A binder for the bacterial small ribosomal subunit protein bS20 faced a mixed chemical problem. The site was built largely from helices, whose exposed leucine, isoleucine and valine side chains lay among lysines and glutamates. A partner had to cover the nonpolar patches while accommodating the charges beside them.

Target sequence: MANHKSAIKRNRQNEKKYERNKAYRTIVKNAIKNVTTEIEAANKDGATLAMKQAEKAISRVASKGVLHKVAASRKISGLAKKVHQLVSAG

Starting sequence of the 64-residue minibinder: SDEEVEILISGLRQLLRKVERQPQSRRFMREIMKVLIEILKEVDDVEVTFITLRIIRVLMKKMQ

This is the structural model for those sequences.
Amino acid sequence: MANHKSAIKRNRQNEKKYERNKAYRTIVKNAIKNVTTEIEAANKDGATLAMKQAEKAISRVASKGVLHKVAASRKISGLAKKVHQLVSAG
Amino acid sequence: SDEEVEILISGLRQLLRKVERQPQSRRFMREIMKVLIEILKEVDDVEVTFITLRIIRVLMKKMQ
């Protein structure tokens, strides 16, 4: 029974860490959405503010290594190709 | 995969240096912006996102 209680305690700590990390990821996701929304709306002042807020949120999360998303390999390869074309184009 | 993310990061660092060191036409800056917005929407990596936002900030200053 002592091992049972120790396992329950460890599981609670893991659940709290997971939920905190999820909250950090959500904060950054929402900040990024604000940036893309303001840029697509051509709202320069709104985009500048949103970018400052996003950089702040990402800096906090980066120190904890929390941001992680599984993206399809084909999408990442396609984006890397597009960036390479921009670097080469001139 | 980790390799593909590293390739993207390397390209973004090169692009950042390019936009910091050279002028671009407004049309080309809009093309760059389009790709950067797509990256923000599709890629969740911390370093990718940080570099992408920095490039956008440089471009927005140039478009003022």

The binder began with three helices. Helix 1 lay along the target from Ser73 to Val87, helix 3 covered target Ile32, Met51 and Ile58, and helix 2 spanned both regions. Each design was made from the best one so far, called the incumbent, and compared with it. All structures and binding effects here were computed, and only experiments could confirm them.

## Design 1: T49N and Q64R

Together, T49N and Q64R left computed binding about the same. Binder Thr49 in helix 3 had touched target Ile32 and Ile58, whereas asparagine reached only Ile32. At the binder's C-terminus, Gln64 had rested against target Lys44, and arginine merely grazed Lys44 and Thr48. The starting sequence remained the incumbent.

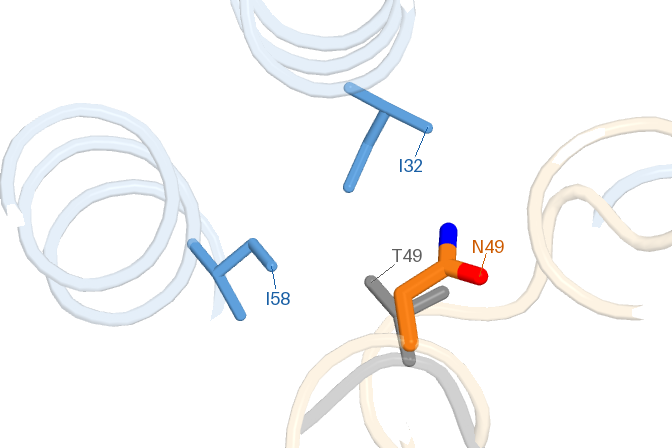
T49N with target Ile32 and Ile58, showing the old side chain in gray, the new one in orange and target residues in blue. Dashes in these pictures mark polar contacts in a single prediction; a bond that most other predictions lack is treated as absent in the text.

## Design 2: F50M

With F50M, computed binding went up. Binder Phe50 in helix 3 had made no steady contact with the target, but methionine settled against target Ile58. Its flexible chain probably reached a nonpolar surface that the rigid ring could not. Farther away, binder Phe28 gained contact with target Gly90. This design became the incumbent, and Met50 was carried forward.

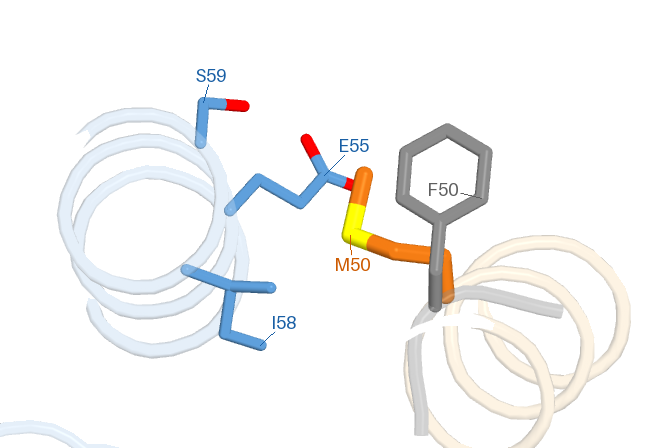
F50M with target Glu55, Ile58 and Ser59.

## Design 3: R27S

The mutation R27S made no appreciable difference to the score. Neither arginine nor serine at this position in binder helix 2 engaged the target consistently, so there was apparently little to lose. Arg27 stayed.

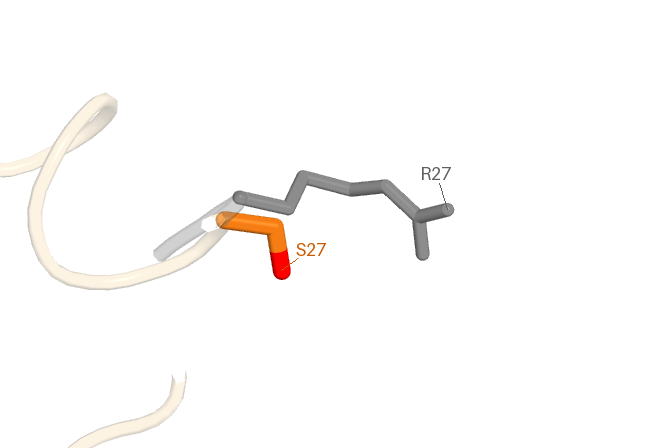
R27S, with no target residue near enough to be drawn.

## Design 4: E4D

Computed binding held steady with E4D. Binder Glu4 in helix 1 had hydrogen-bonded to target Ser73 and lain against Ser73 and Ile76. The shorter aspartate lost that bond and touched target Ile76 and Ser77, while binder Phe28 lost target Gly90. Neither lost interaction seemed essential, and the incumbent stood.

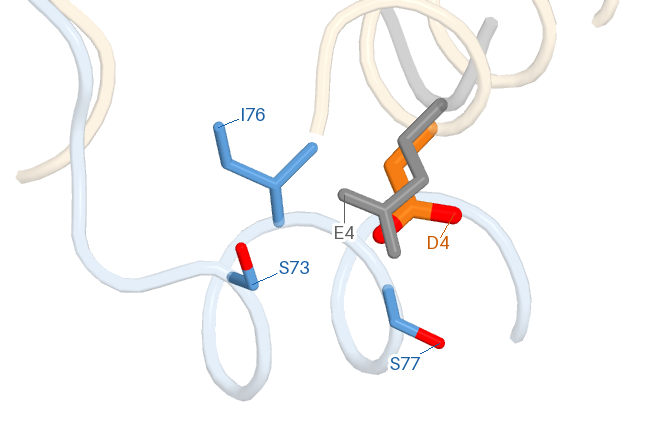
E4D beside target Ser73, Ile76 and Ser77.

## Design 5: E31A and I39V

The pair E31A and I39V scored about level with the incumbent and was not kept. In binder helix 2, alanine removed the marginal contact between Glu31 and target Leu86, while Val39 met target Leu79 as isoleucine had. The backbone at binder Ile7 and Gly11 gained hydrogen bonds to target His84, and target Leu79 exchanged binder Leu8 for Glu42, without net benefit.

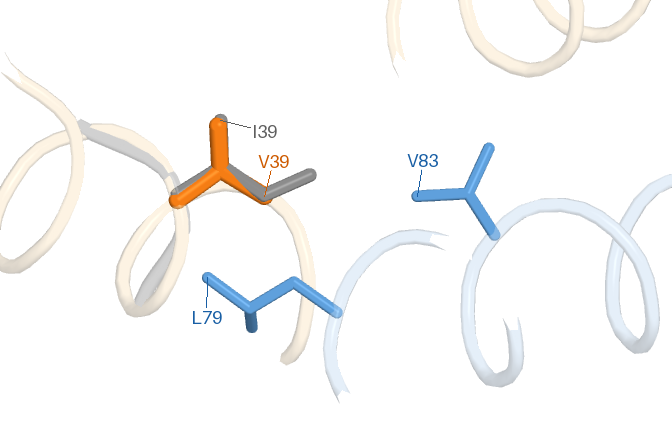
I39V with target Leu79 and Val83.

## Design 6: L16R

Introducing L16R left computed binding essentially unchanged. Replacing a hydrocarbon with a charged group is a large chemical step, but position 16 in binder helix 1 had no lasting target contact in either form. The incumbent kept its leucine.

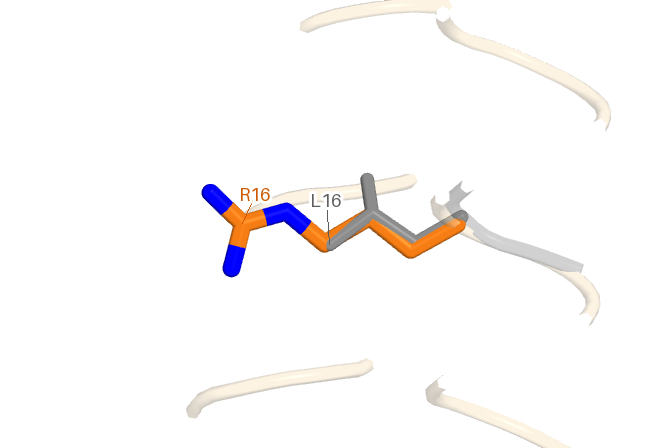
L16R, with no target residue within drawing distance.

## Design 7: I39L

The I39L design was neither superior nor inferior by the score. Leucine in binder helix 2 preserved the contact with target Leu79. Binder helix 1 gained a backbone hydrogen bond to target His84 but lost some packing against Ile76, Leu79 and Val83. Taken with the earlier valine, this suggested that position 39 accepted several aliphatic shapes. Isoleucine was retained.

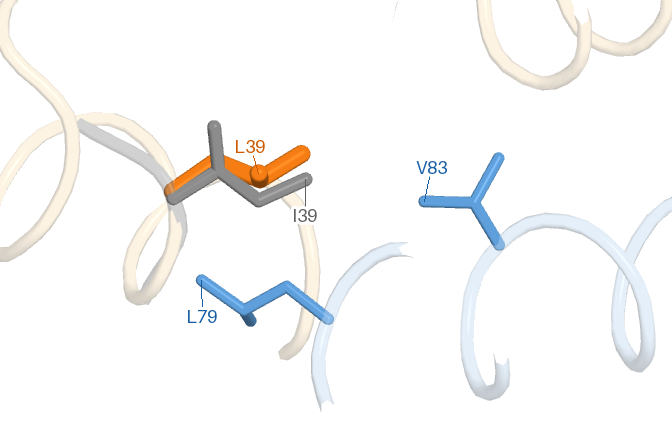
I39L beside target Leu79 and Val83.

## Design 8: V5S

After V5S, computed binding stayed near that of the incumbent, which was kept. Binder Val5 in helix 1 had leaned on target Lys69 and Ile76, while the small, polar serine only brushed Ile76. Packing near the start of this helix appeared to contribute little.

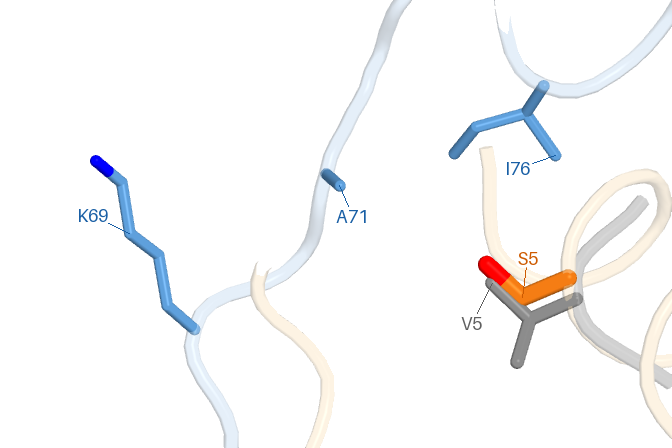
V5S with target Lys69, Ala71 and Ile76.

## Design 9: I32M and D45W

Combining I32M with D45W produced no clear change in the score. Binder Met32 in helix 2 covered target Leu86 as isoleucine had. In the binder loop before helix 3, Asp45 had lacked a steady partner, whereas tryptophan reached target Val70, and neighboring binder Val46 gained target His68. The contacts did not explain why this extra packing brought no gain. Neither mutation was adopted.

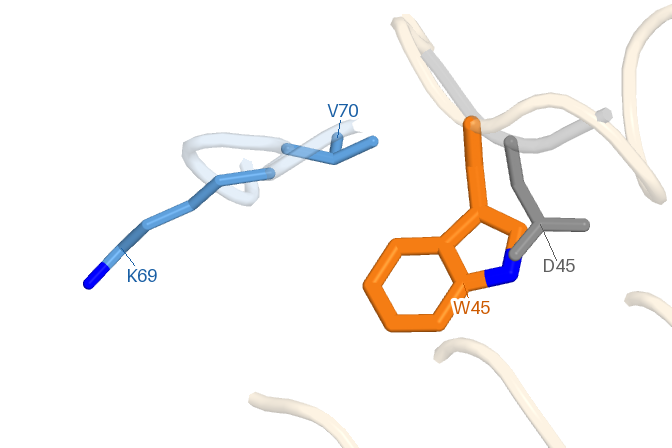
D45W near target Lys69 and Val70.

## Design 10: L40M

Computed binding went down with L40M. Binder Leu40 in helix 2 had fitted against target Ile32 and Thr36, whereas methionine kept Ile32 but traded Thr36 for Val35. Since both side chains are nonpolar and similar in size, the likely cause was shape, with branched leucine filling this spot better than a linear chain. Leu40 stayed.

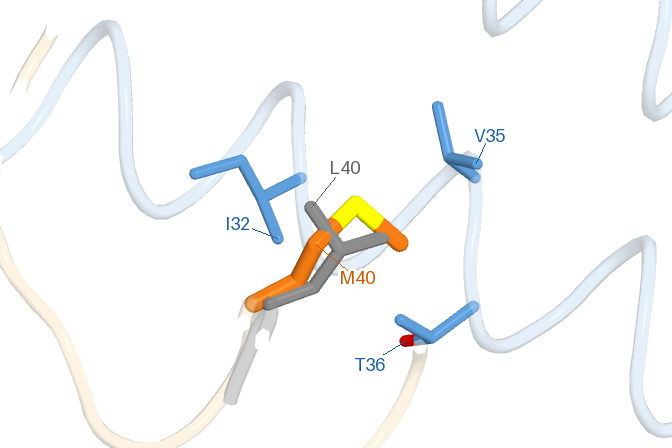
L40M with target Ile32, Val35 and Thr36.

## Design 11: D44T

By the score, D44T roughly tied with the incumbent and was set aside. Binder Asp44 had only skimmed target Arg25 and the loop from Leu67 to Val70. Threonine formed hydrogen bonds from its own backbone to target His68 and to the backbone of Lys69, while binder Val5 lost target Ile76. Such bonds may have done little more than replace bonds to water.

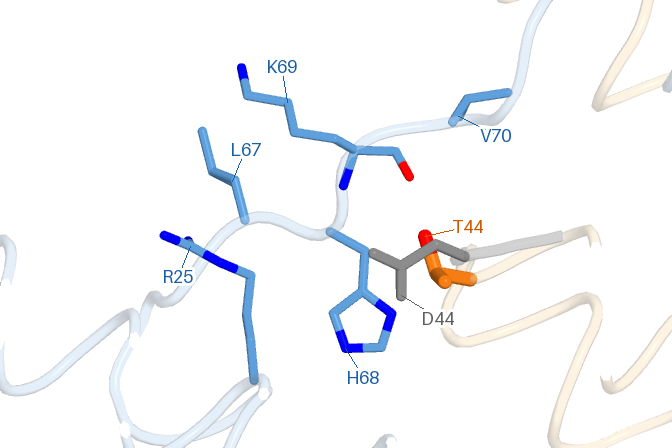
D44T with target Arg25, Leu67, His68, Lys69 and Val70.

## Design 12: D2V

The mutation D2V had little effect on computed binding. Binder Asp2 in helix 1 had formed a salt bridge with target Lys69, and valine found no steady contact in its place. An ion pair so near the end of a chain may have been too mobile or solvated to matter much. The incumbent was unchanged.

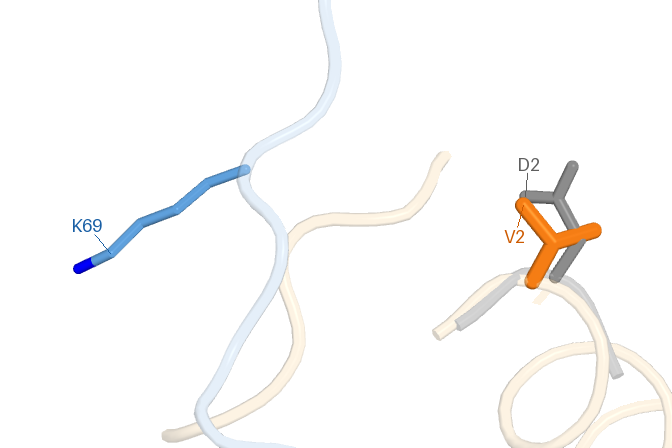
D2V near target Lys69.

## Design 13: K41F

The K41F design was far inferior by the score and was rejected. Binder Lys41 in helix 2 had both lain against target Thr36 and formed a salt bridge with target Glu40. Phenylalanine kept the packing but could not pair with the carboxylate, and adjacent binder Leu40 lost its own contact with Thr36. The penalty plausibly reflected the missing charge, disruption by the bulky ring, or both.

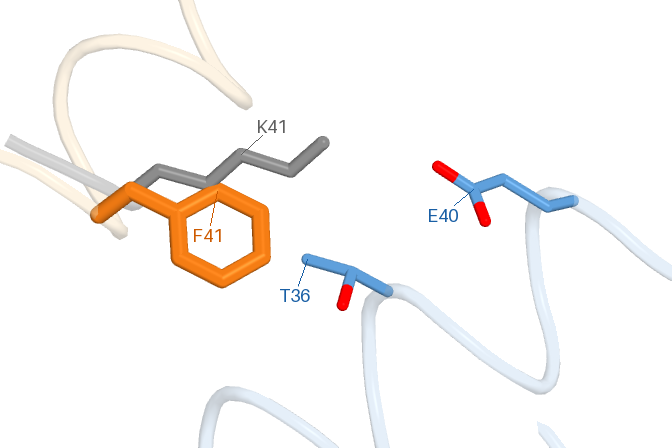
K41F with target Thr36 and Glu40.

## Design 14: V46L and T49Q

When V46L and T49Q were made together, computed binding went up. In binder helix 3, Val46 had scarcely reached target Ile58, Ala62 and Leu67, while the longer leucine nestled against Val28, Ile58 and Ala62. Binder Gln49 kept threonine's contact with target Ile32 but not Ile58. Elsewhere, binder Glu31 and Leu53 gained packing, and Phe28, Met33 and Val35 lost some.

Better filling of the nonpolar patch by Leu46 was a reasonable explanation, but neither mutation was tested alone. Both were carried into the new incumbent, alongside Met50.

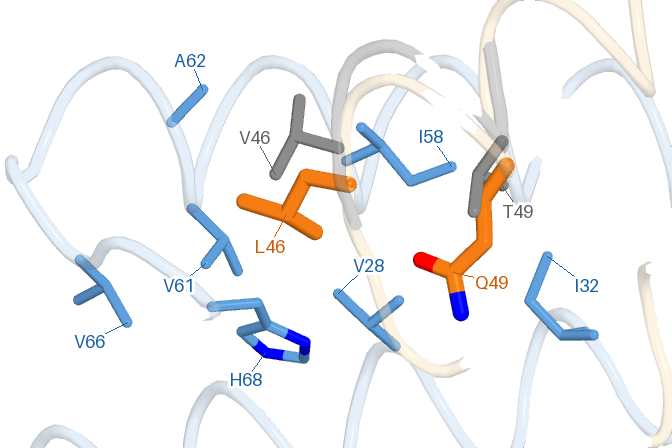
V46L and T49Q with target Val28, Ile32, Ile58, Val61, Ala62, Val66 and His68.

## Design 15: K18R and E38Q

With K18R and E38Q, the score hardly moved. Binder Lys18 in helix 1 had hydrogen-bonded to the backbone of target Val87 and Ala89, and arginine retained only the packing against Val87. In binder helix 2, Gln38 still touched target Leu79 and replaced glutamate's salt bridge to Lys82 with a hydrogen bond, perhaps an adequate substitute. The pair was not kept.

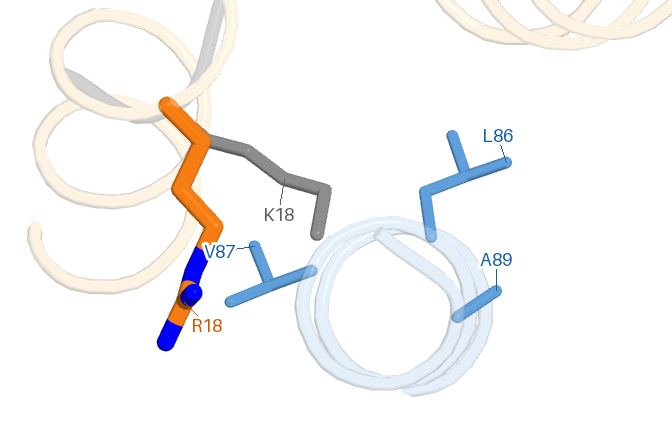
K18R beside target Leu86, Val87 and Ala89.

## Design 16: L40N

The mutation L40N sent computed binding sharply down. Asparagine in binder helix 2 still touched target Ile32, but a hydrogen bond to Thr36 replaced leucine's packing there. Among other shifts, binder Met50 and Leu53 lost target Glu55. Placing an amide on a largely nonpolar surface probably cost more in desolvation than the bond repaid. As with methionine, leucine's shape was also lost, and the incumbent kept Leu40.

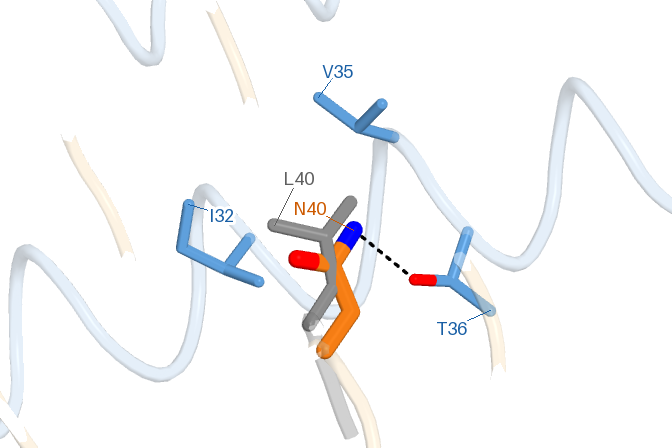
L40N with target Ile32, Val35 and Thr36.

## Design 17: G11M and D44N

The design bearing G11M and D44N was comparable to the incumbent by the score. Binder Gly11 in helix 1 had made only glancing contact with target Val83 and Val87, whereas methionine lay against Val83 and His84. In the binder loop, Asn44 firmed up aspartate's slight contact with target His68. The added contacts gave no evident advantage, and neither mutation was retained.

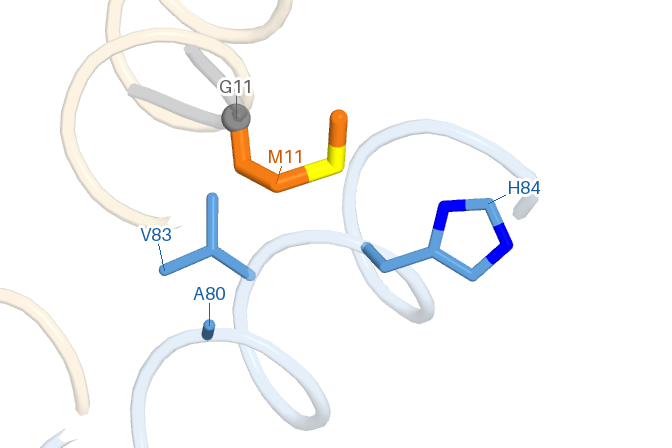
G11M with target Ala80, Val83 and His84.

## Design 18: Q14K and Q49M

Computed binding remained level with Q14K and Q49M. Binder Lys14 in helix 1 touched target Val87 as glutamine had. In binder helix 3, Met49 extended glutamine's contact with target Ile32 to include Val28 and Ile58. Binder Leu46 already covered both, which may have made the addition redundant. The incumbent stood.

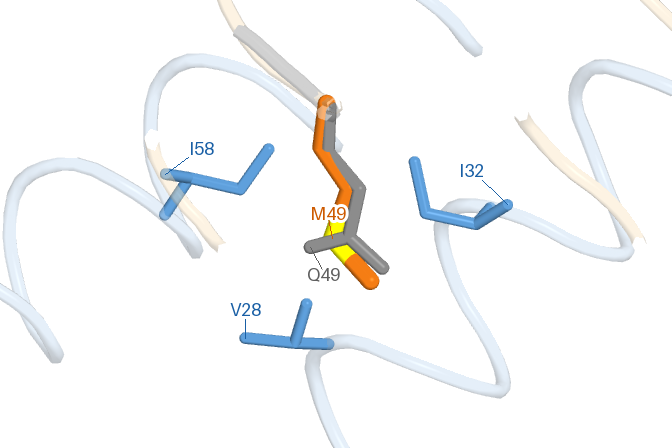
Q49M with target Val28, Ile32 and Ile58.

## Design 19: D44S and R57Q

Making D44S and R57Q left the score about where it was. Binder Ser44, like aspartate, only grazed target His68 and Val70. Binder Arg57 in helix 3 had formed a salt bridge with target Glu55, while glutamine hydrogen-bonded to it and touched target Met51, possibly compensating for the lost charge. Neither mutation was carried forward.

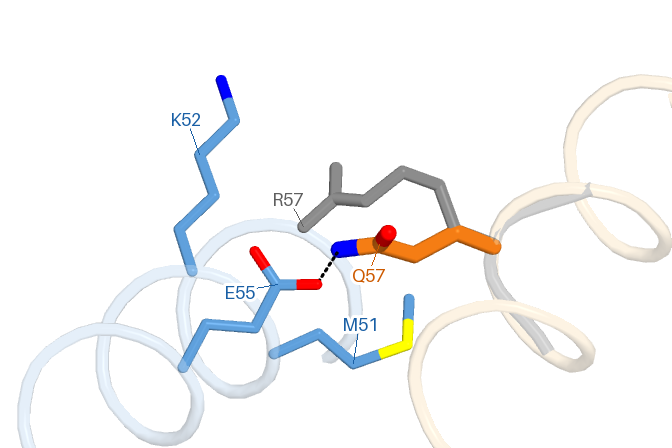
R57Q with target Met51, Lys52 and Glu55.

## What the predictions favored

The overall best was design 14, which carried F50M, V46L and T49Q. It was far superior to the starting design by the score, and its interface was predicted with confidence.

Final sequence: SDEEVEILISGLRQLLRKVERQPQSRRFMREIMKVLIEILKEVDDLEVQMITLRIIRVLMKKMQ

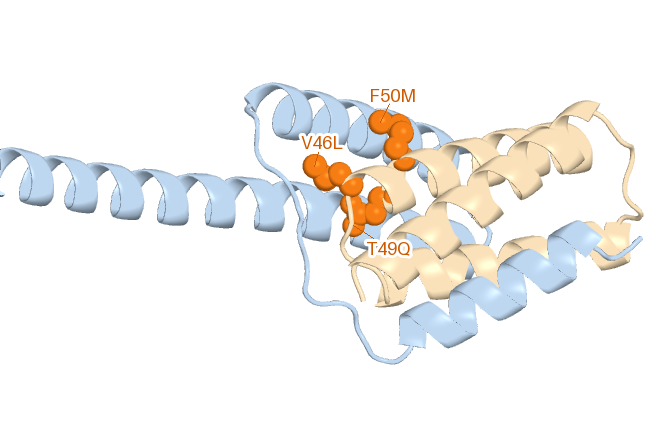
The whole final complex, with the target in pale blue, the binder in pale orange and the side chains changed by V46L, T49Q and F50M as orange spheres.

The predictions favored broad nonpolar coverage of the target helices. Binder Leu8, Leu12, Leu15, Phe28, Ile32, Val35 and Ile39 covered the target from Leu79 to Ala89, while binder Leu53, Ile56 and Met60 lined the surface around target Val35, Ile39 and Met51. The gains came near target Ile58, from a flexible methionine at binder position 50 and from Leu46 introduced together with Gln49.

The clearest predicted preferences lay in binder helix 2: a branched, nonpolar leucine at position 40 against target Ile32 and Thr36, and a lysine at position 41 that could both pack on Thr36 and pair with target Glu40. Binder positions 2, 4, 5, 16, 27, 39, 44 and 49 tolerated the changes tried, and glutamine was accepted at 38 and 57 in paired mutations that preserved a polar contact. Extra contacts from the binder loop brought no computed gain. The changes to avoid, according to the predictions, were a linear or polar replacement for binder Leu40 and an uncharged aromatic ring in place of binder Lys41.